# Fitting an antibody Fv to a MarR family regulator

An arginine in a loop, just after two glycines, is the most distinctive residue of this site. The target is a MarR family transcriptional regulator from Actinomycetes, and around that loop it offers hydrophobic strand residues and helices bearing more positive charges.

Target: MESMDRLLPHLRLTSEASQNAKDRAILDSGLTKAQYNALIMLQRRDEATASQLARDCNISQQAMSQTVKRLREAEFITLQPSPHGGRALVLRLTERGRSSLAVADKRVRALERSLQEAGTPLAVNDLIRALDRIRETAESFV

Starting Fv: VH: QITLKESGPTLVKPTQTLTLTCTFSGFTSPEDQMTDSWIRQPPGKALEWLALIAGLNEKRNNPSLKSRLTVTKDTSKNQVVLTMTNMDPVDTATYYCARWDNIDAEEYWGQGTLVTVSS VL: DIQMTQSPSSLSTSVGDRVTITCRASQGVKEFVAWYQQKPGKAPKLLIYEATNLQSGVASRFSGSGSGTDFTFTISSLQPEDVATYFCQQTYSKSLTFGQGTKLEIK

Modelled complex:
């Protein structure tokens, strides 16, 4: 009864369950969460340094260096000469990396569709706008 | 613990070839992700980038020094070597090695070694 | 051939003051500028990389801004231990040029 009237427990439980489901979908595709996040960001940038990826993924540079090592060993990314010449090496996706990312991302998108369907008839954009307003309000109390 | 240390002669005669060795230790990141650089600083003057080797094989030299510079790397010895030909008194400087751990800046520096070119 | 021009060449100010040093590139270098501190008799120490990113272990009073050709390095509240020469460096092109340096002193 009381928990039905309170927003904060529902936000926490939903966030935890959704993240766990996403992590499982990624793991079943053969990638770690760190690998998936790095590959997604690298695809968006086309090329990047490990430092740029670490900031994008909000992890330490040391953690990203280890993720990059694993991705290079799997031949999902390459370290190539920079087209500008100064930063001598940059990371880029391989075709194998693109294919592996596509498998993982397909599972994540399937989960996304299932979560959106579970929320019907509430329109997804209305829910997103509400969540954004809630986040902004919470940030004003910090 | 992470260290870089320059070694080599501190006094060189004009026209001779300078060979400096940078010995590095304590790094855990893969060597083919590291960039090793040489930088010099004449007494009281600005820093001047000389050369780098990125990963194992990708080399760049300061174009104003052109063919005078050779940089090599031997990961089995944890060493990067700079060779600079035809030394002149204007090349008197403190020589530094530095290392990039996959960011675009000189992240780790040796203490430097003063090389005097006497005529 | 990208020239990095620092301004001022020297600066004397008081503890607690805000310090601003600028660096201008002769060509666009995007965000690929680093800032170094060099104390007398010591090797340079990296403070800022990629124009705005604070290196690990560096005090939060140091900051950097800018992109393209105009870059700024700031010390929000000068401390006695900040007496040093400061250098910018572009890391965009094949020739990784440094600025001429700015000597910072306390009055």

Every structure and binding effect here is computed, not measured. Numbering runs sequentially along each chain rather than following an antibody scheme. Binder residues are marked VH or VL, and unmarked ones belong to the target.

At the start, VH W100 and VH D104 lie against that arginine, R87, while CDR-L3 pairs with the backbone of G86. VH D32 forms a salt bridge with R72, as does VL E50 with R55.

## 1. VH G55S, VH I103E and VL F32M

These edits are predicted to strengthen binding, and the result becomes the working design. The pose shifts: where VH I103 touched S51 and Q61, the glutamate reaches V68, the K69 backbone and R72, with which it forms a salt bridge. VH N102 gains a hydrogen bond to the L89 backbone, while CDR-H1 loses bonds to S65. VH S55 and VL M32 only graze the target, so the charge pair is a plausible cause, though it is not isolated.

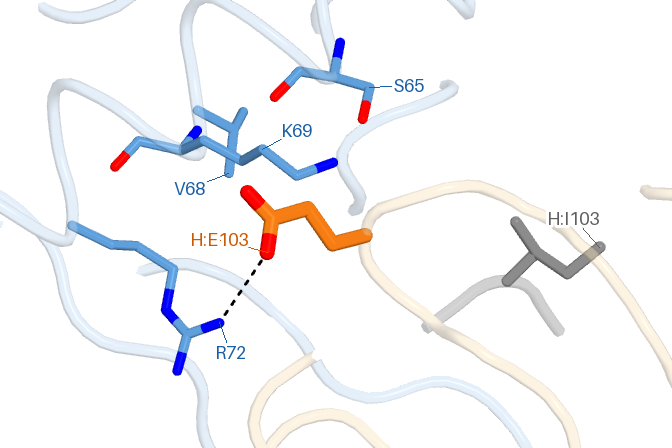
VH I103E near S65, V68, K69 and R72, with the old binder overlaid on the new pose (old side chain gray, new orange, target blue). Dashes in these pictures mark polar contacts in a single prediction; the text counts only contacts that most of the models share.

## 2. VL E31L and VL M32L

The modelled interaction gets much weaker, and both edits are dropped. VL E31 had a hydrogen bond to Q52 and a salt bridge to R55, neither of which leucine can supply. That may be the cost, but the variant cannot be placed reliably enough to read its contacts.

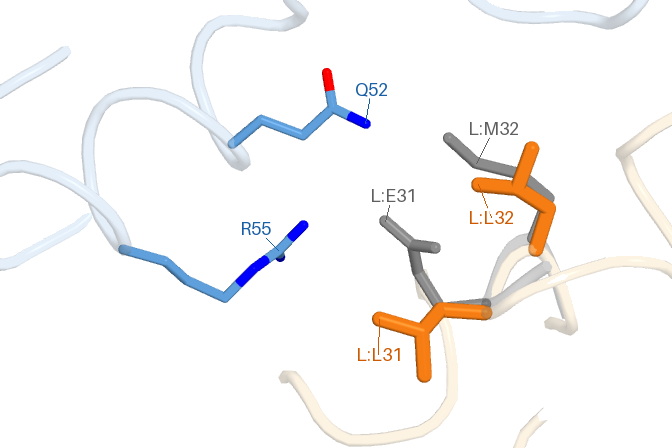
VL E31L and VL M32L laid onto the earlier pose, beside Q52 and R55.

## 3. VH D32N and VH N102D

This pair is predicted to be very damaging and is discarded. The VH D32 salt bridge to R72 becomes a hydrogen bond. VH D102 keeps the asparagine's contacts with L89 but loses A88, and its CDR-H3 neighbours let go of V68, S65 and Q61. A new charge beside a hydrophobic strand may unsettle the loop, although either edit could contribute.

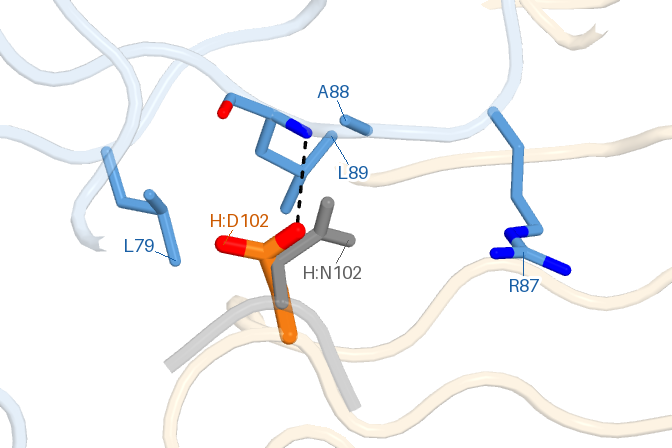
VH N102D with L79, R87, A88 and L89.

## 4. VL M32F

Restoring phenylalanine is predicted to be advantageous, so it joins the working design. Methionine only brushed Q52, whereas the ring rests against T49, Q52, G85 and G86. CDR-H2 also gains packing, though VH N102 loses its bond to L89. The broad, rigid ring probably fills this space better than a flexible chain.

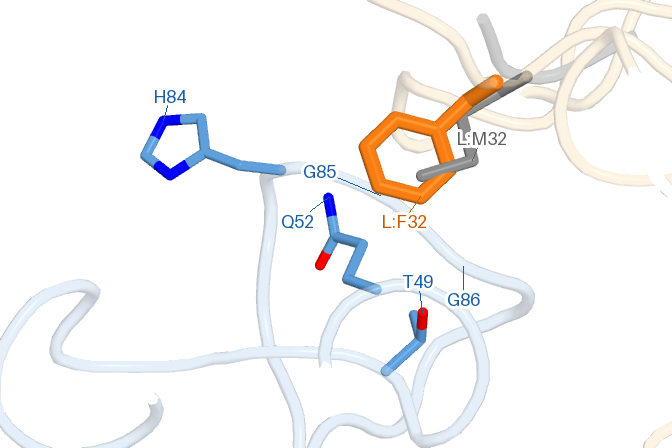
VL M32F among T49, Q52, H84, G85 and G86.

## 5. VH E103I and VL K30S

The variant is expected to be a much weaker binder and is set aside. Its pose is too uncertain to interpret. VL K30 had no consistent target contact, so suspicion falls on removing VH E103, which tied CDR-H3 to the helix from S65 to R72.

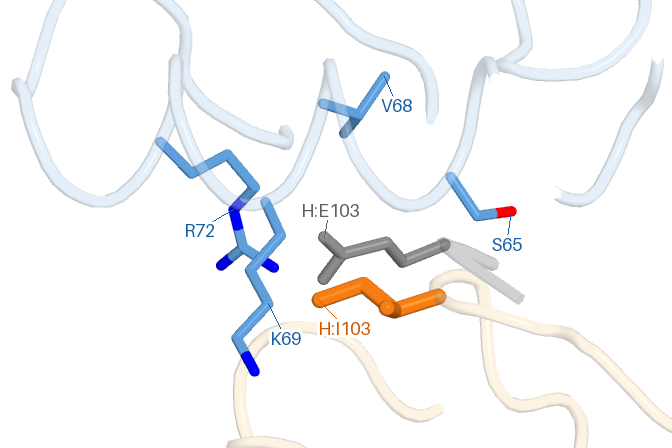
VH E103I laid onto the earlier pose, with S65, V68, K69 and R72.

## 6. VH E103I

Alone, this edit is also predicted to weaken binding greatly, so glutamate stays. The pose shifts, leaving isoleucine skimming S51, Q61 and R87 with nothing to replace the R72 salt bridge. VH T35 and VH R60 also lose hydrogen bonds to the target loop's backbone. In this setting, glutamate appears to hold the wider interface in register.

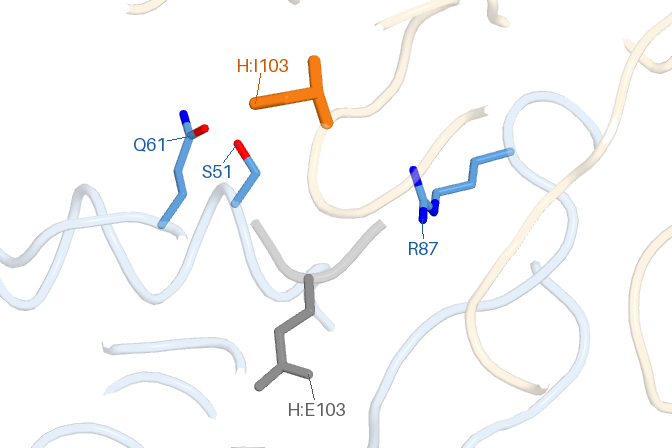
VH E103I near S51, Q61 and R87, with the old binder overlaid on the new pose.

## 7. VH A54L and VH E103I

The modelled interaction gets stronger, and both edits enter the working design. VH A54 touched only L89, while leucine spans P81, R87 and L89. VH I103 gives up the salt bridge but now settles against S65, V68, K69 and L79, and VH D104 pairs with K69.

VH A54L is the only difference from trial 6, so it accounts for the turnaround. The larger side chain probably supports a pose in which isoleucine can reach hydrophobic partners. An edit's value can depend heavily on another loop.

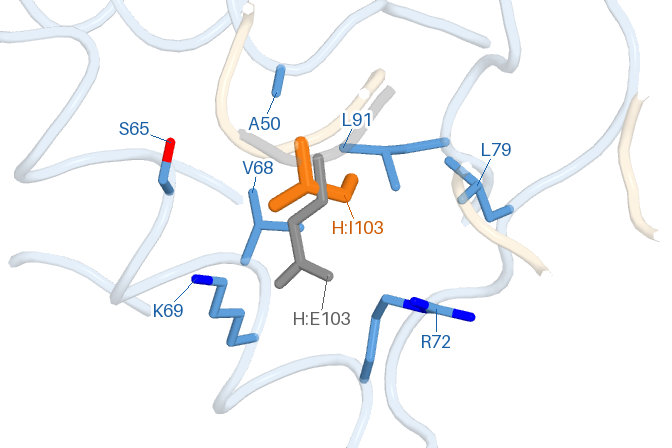
VH E103I with S65, V68, K69, R72 and L79.

## 8. VL N53E and VL Y92E

Predicted binding hardly changes, and neither edit is kept. VL E53 turns a hydrogen bond with R55 into a salt bridge, perhaps redundant because VL E31 and VL E50 already engage that arginine. VL E92 loses the tyrosine's hydrogen bond to H84 but still lies against it and preserves the backbone pairing with G86.

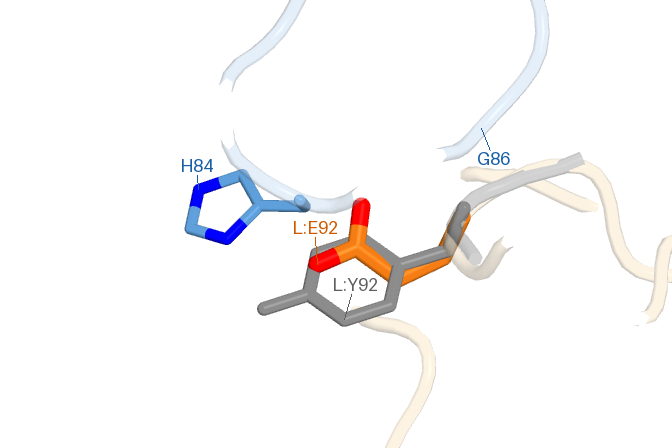
VL Y92E beside H84 and G86.

## 9. VH I103N

This edit is predicted to weaken binding, so isoleucine remains. Asparagine adds hydrogen bonding to S65 but gives up packing against K69 and L79, and VL N53 loses its bond to R55. With VH L54 present, nonpolar coverage seems worth more here than a small amide's hydrogen bonds.

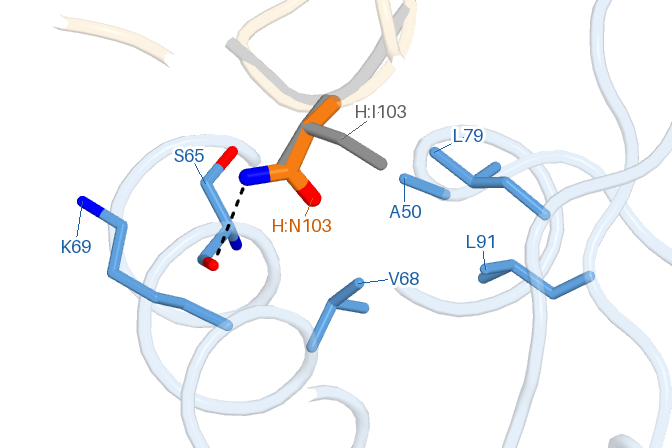
VH I103N with S65, V68, K69 and L79.

## 10. VH T35K and VL Y92H

A much weaker binder is expected, and the working design stands. VH T35 touched R87 and bonded to its backbone, whereas lysine finds no lasting partner. VL H92 keeps the G86 pairing but loses H84, and the pose shifts. A long, positive side chain probably fits poorly beside R87, though the histidine may share the blame.

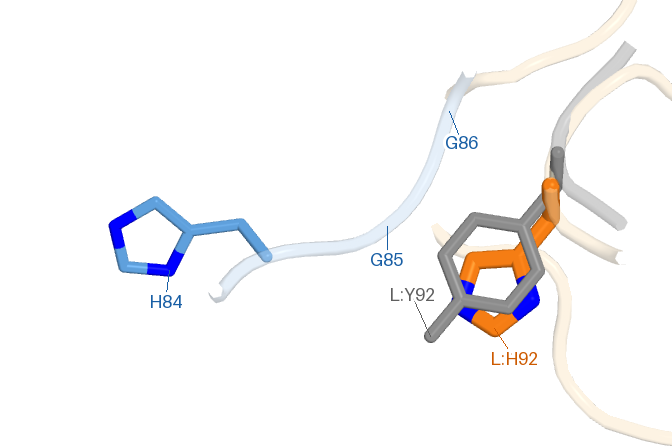
VL Y92H near H84, G85 and G86, with the old binder overlaid on the new pose.

## 11. VL S93Y

The edit is predicted to be tolerated, without gain, and is not adopted. Serine and tyrosine both make only glancing contact with H84, G85 and G86, so the added bulk appears to go unused.

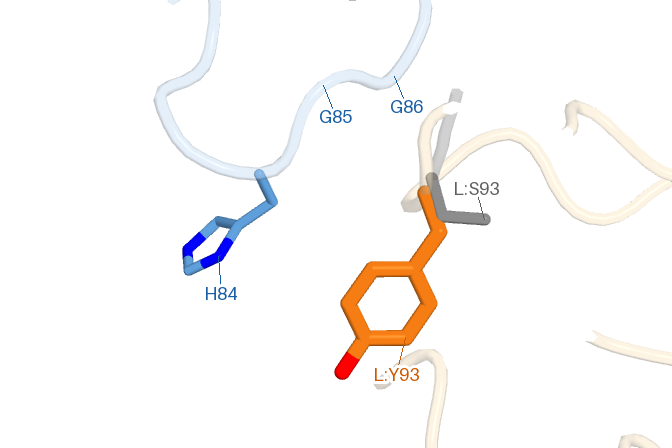
VL S93Y beside H84, G85 and G86.

## 12. VH Q33E and VL Q55E

The modelled interaction stays about the same, and the working design is unchanged. VH E33 replaces a hydrogen bond to R72 with a salt bridge and touches L79, while VL position 55 has no stable contact either way. The contacts look improved, so they do not explain the flat result.

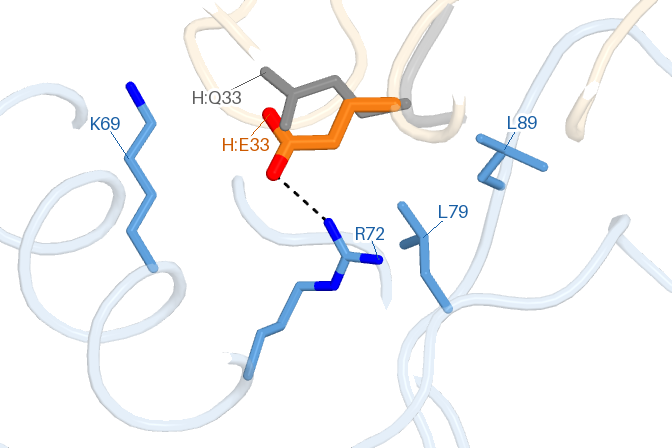
VH Q33E with K69, R72, L79 and L89.

## 13. VH W100D and VL Y49Q

Together these are predicted to be damaging, and both are left behind. VH D100 trades the tryptophan's packing on R87 for a salt bridge. VL Q49 bonds to S51, which the tyrosine only grazed, but VL E31 and VL N53 lose bonds to R55. Arginine's flat guanidinium group often favors aromatic neighbours, so charge may be a poor substitute, though the losses at R55 could matter too.

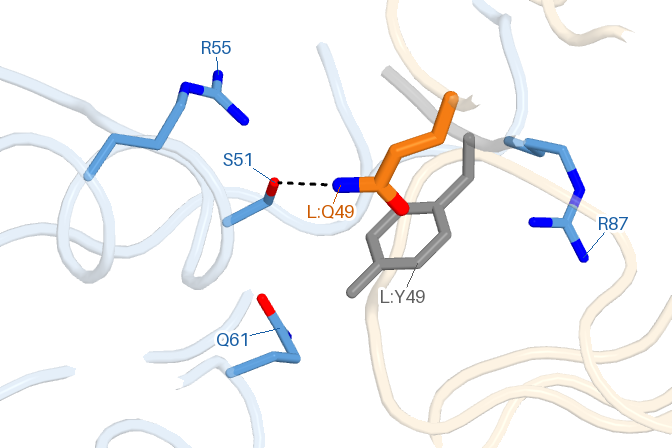
VL Y49Q with S51, R55, Q61 and R87.

## 14. VH N102F, VL E50T and VL Y92N

Predicted binding weakens sharply, and the set is rejected. VH F102 adds packing against T49 and L79 but cannot keep the asparagine's hydrogen bond to the L89 backbone. VL T50 loses the bonds to T49 and R55, and VL N92 loses its hold on H84 and G86. Extra hydrophobic contact apparently fails to repay these combined polar losses.

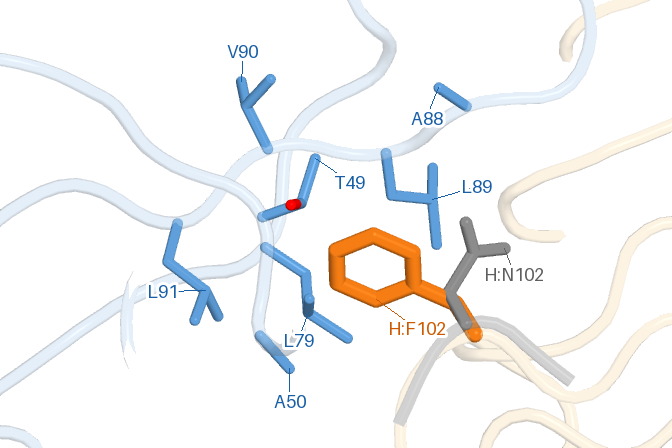
VH N102F among T49, L79, A88, L89 and L91.

## 15. VH L54N, VH R60N and VH W100S

The modelled interaction gets far weaker, so none is carried forward. VH N54 retains only L89, VH N60 no longer bonds to the backbone of S82, G85 and G86, and VH S100 offers R87 a hydrogen bond in place of packing. The pose shifts, plausibly because so much support around the target loop disappears at once.

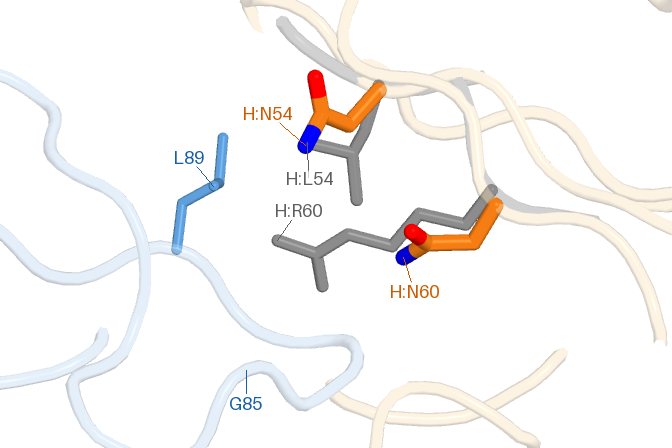
VH L54N and VH R60N near G85 and L89, with the old binder overlaid on the new pose.

## 16. VH R60Y and VL T91V

This pair is predicted to be tolerated but brings no advantage and is not kept. VL V91 matches threonine's shape and preserves both packing and backbone pairing with R87. VH Y60 loses the arginine's hydrogen bonds to the loop, which suggests they are dispensable and points toward the other edits in trial 15.

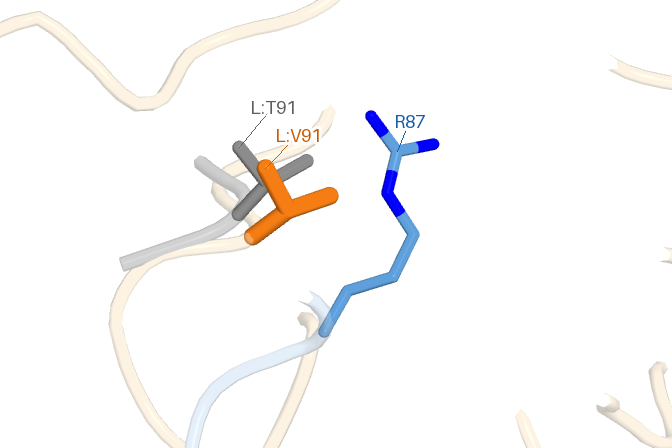
VL T91V against R87.

## 17. VH D32Y, VL F32E and VL Y49D

The variant is expected to bind about as well as the working design, which stays in place. VH Y32 exchanges the R72 salt bridge for a hydrogen bond and packing against R72 and L79. VL E32 bonds to H84 instead of resting on T49, and VL D49 gains a salt bridge to R87. VL E31 loses Q52 and R55, so gains and losses may cancel.

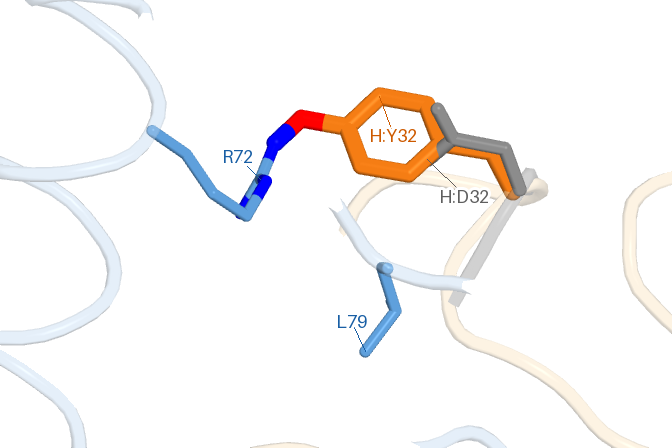
VH D32Y beside R72 and L79.

## The final design and what this target wants

The best design overall comes from trial 7: VH: QITLKESGPTLVKPTQTLTLTCTFSGFTSPEDQMTDSWIRQPPGKALEWLALILSLNEKRNNPSLKSRLTVTKDTSKNQVVLTMTNMDPVDTATYYCARWDNIDAEEYWGQGTLVTVSS VL: DIQMTQSPSSLSTSVGDRVTITCRASQGVKEFVAWYQQKPGKAPKLLIYEATNLQSGVASRFSGSGSGTDFTFTISSLQPEDVATYFCQQTYSKSLTFGQGTKLEIK

It is expected to be a much stronger binder than the start, and its modelled interface is confident. Only VH A54L and VH G55S remain as differences, since VH I103 and VL F32 are both restored. VH G55S is never tested alone.

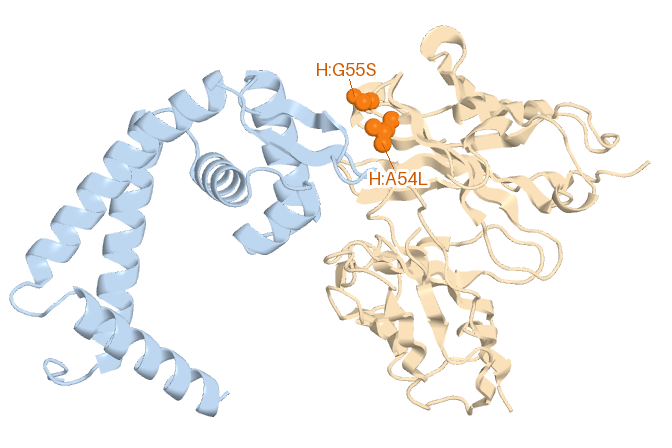
The final complex, with the target pale blue, the binder pale orange and the side chains changed by VH A54L and VH G55S as orange spheres.

The predictions favor a snug enclosure for R87: leucine at VH 54 reaching across P81 and L89, a compact threonine at VH 35 and an aromatic ring at VH 100. VH E107 supplies the countercharge, while CDR-L3 pairs with the backbone from G85 to R87.

Around this core, they favor isoleucine over asparagine at VH 103 when VH L54 is present, but glutamate over isoleucine with VH A54. Phenylalanine is preferred to methionine at VL 32. Combined edits suggest, less firmly, keeping asparagine at VH 102 for the L89 backbone, acidic VL residues facing R55, and a side chain at VL 92 that lies against H84.

The predictions argue against sets of edits that put lysine beside R87, replace its packing partners with small polar residues, or strip acids from around R55. Although the site is basic, variants with extra salt bridges to R55, R72 or R87 bring no predicted gain.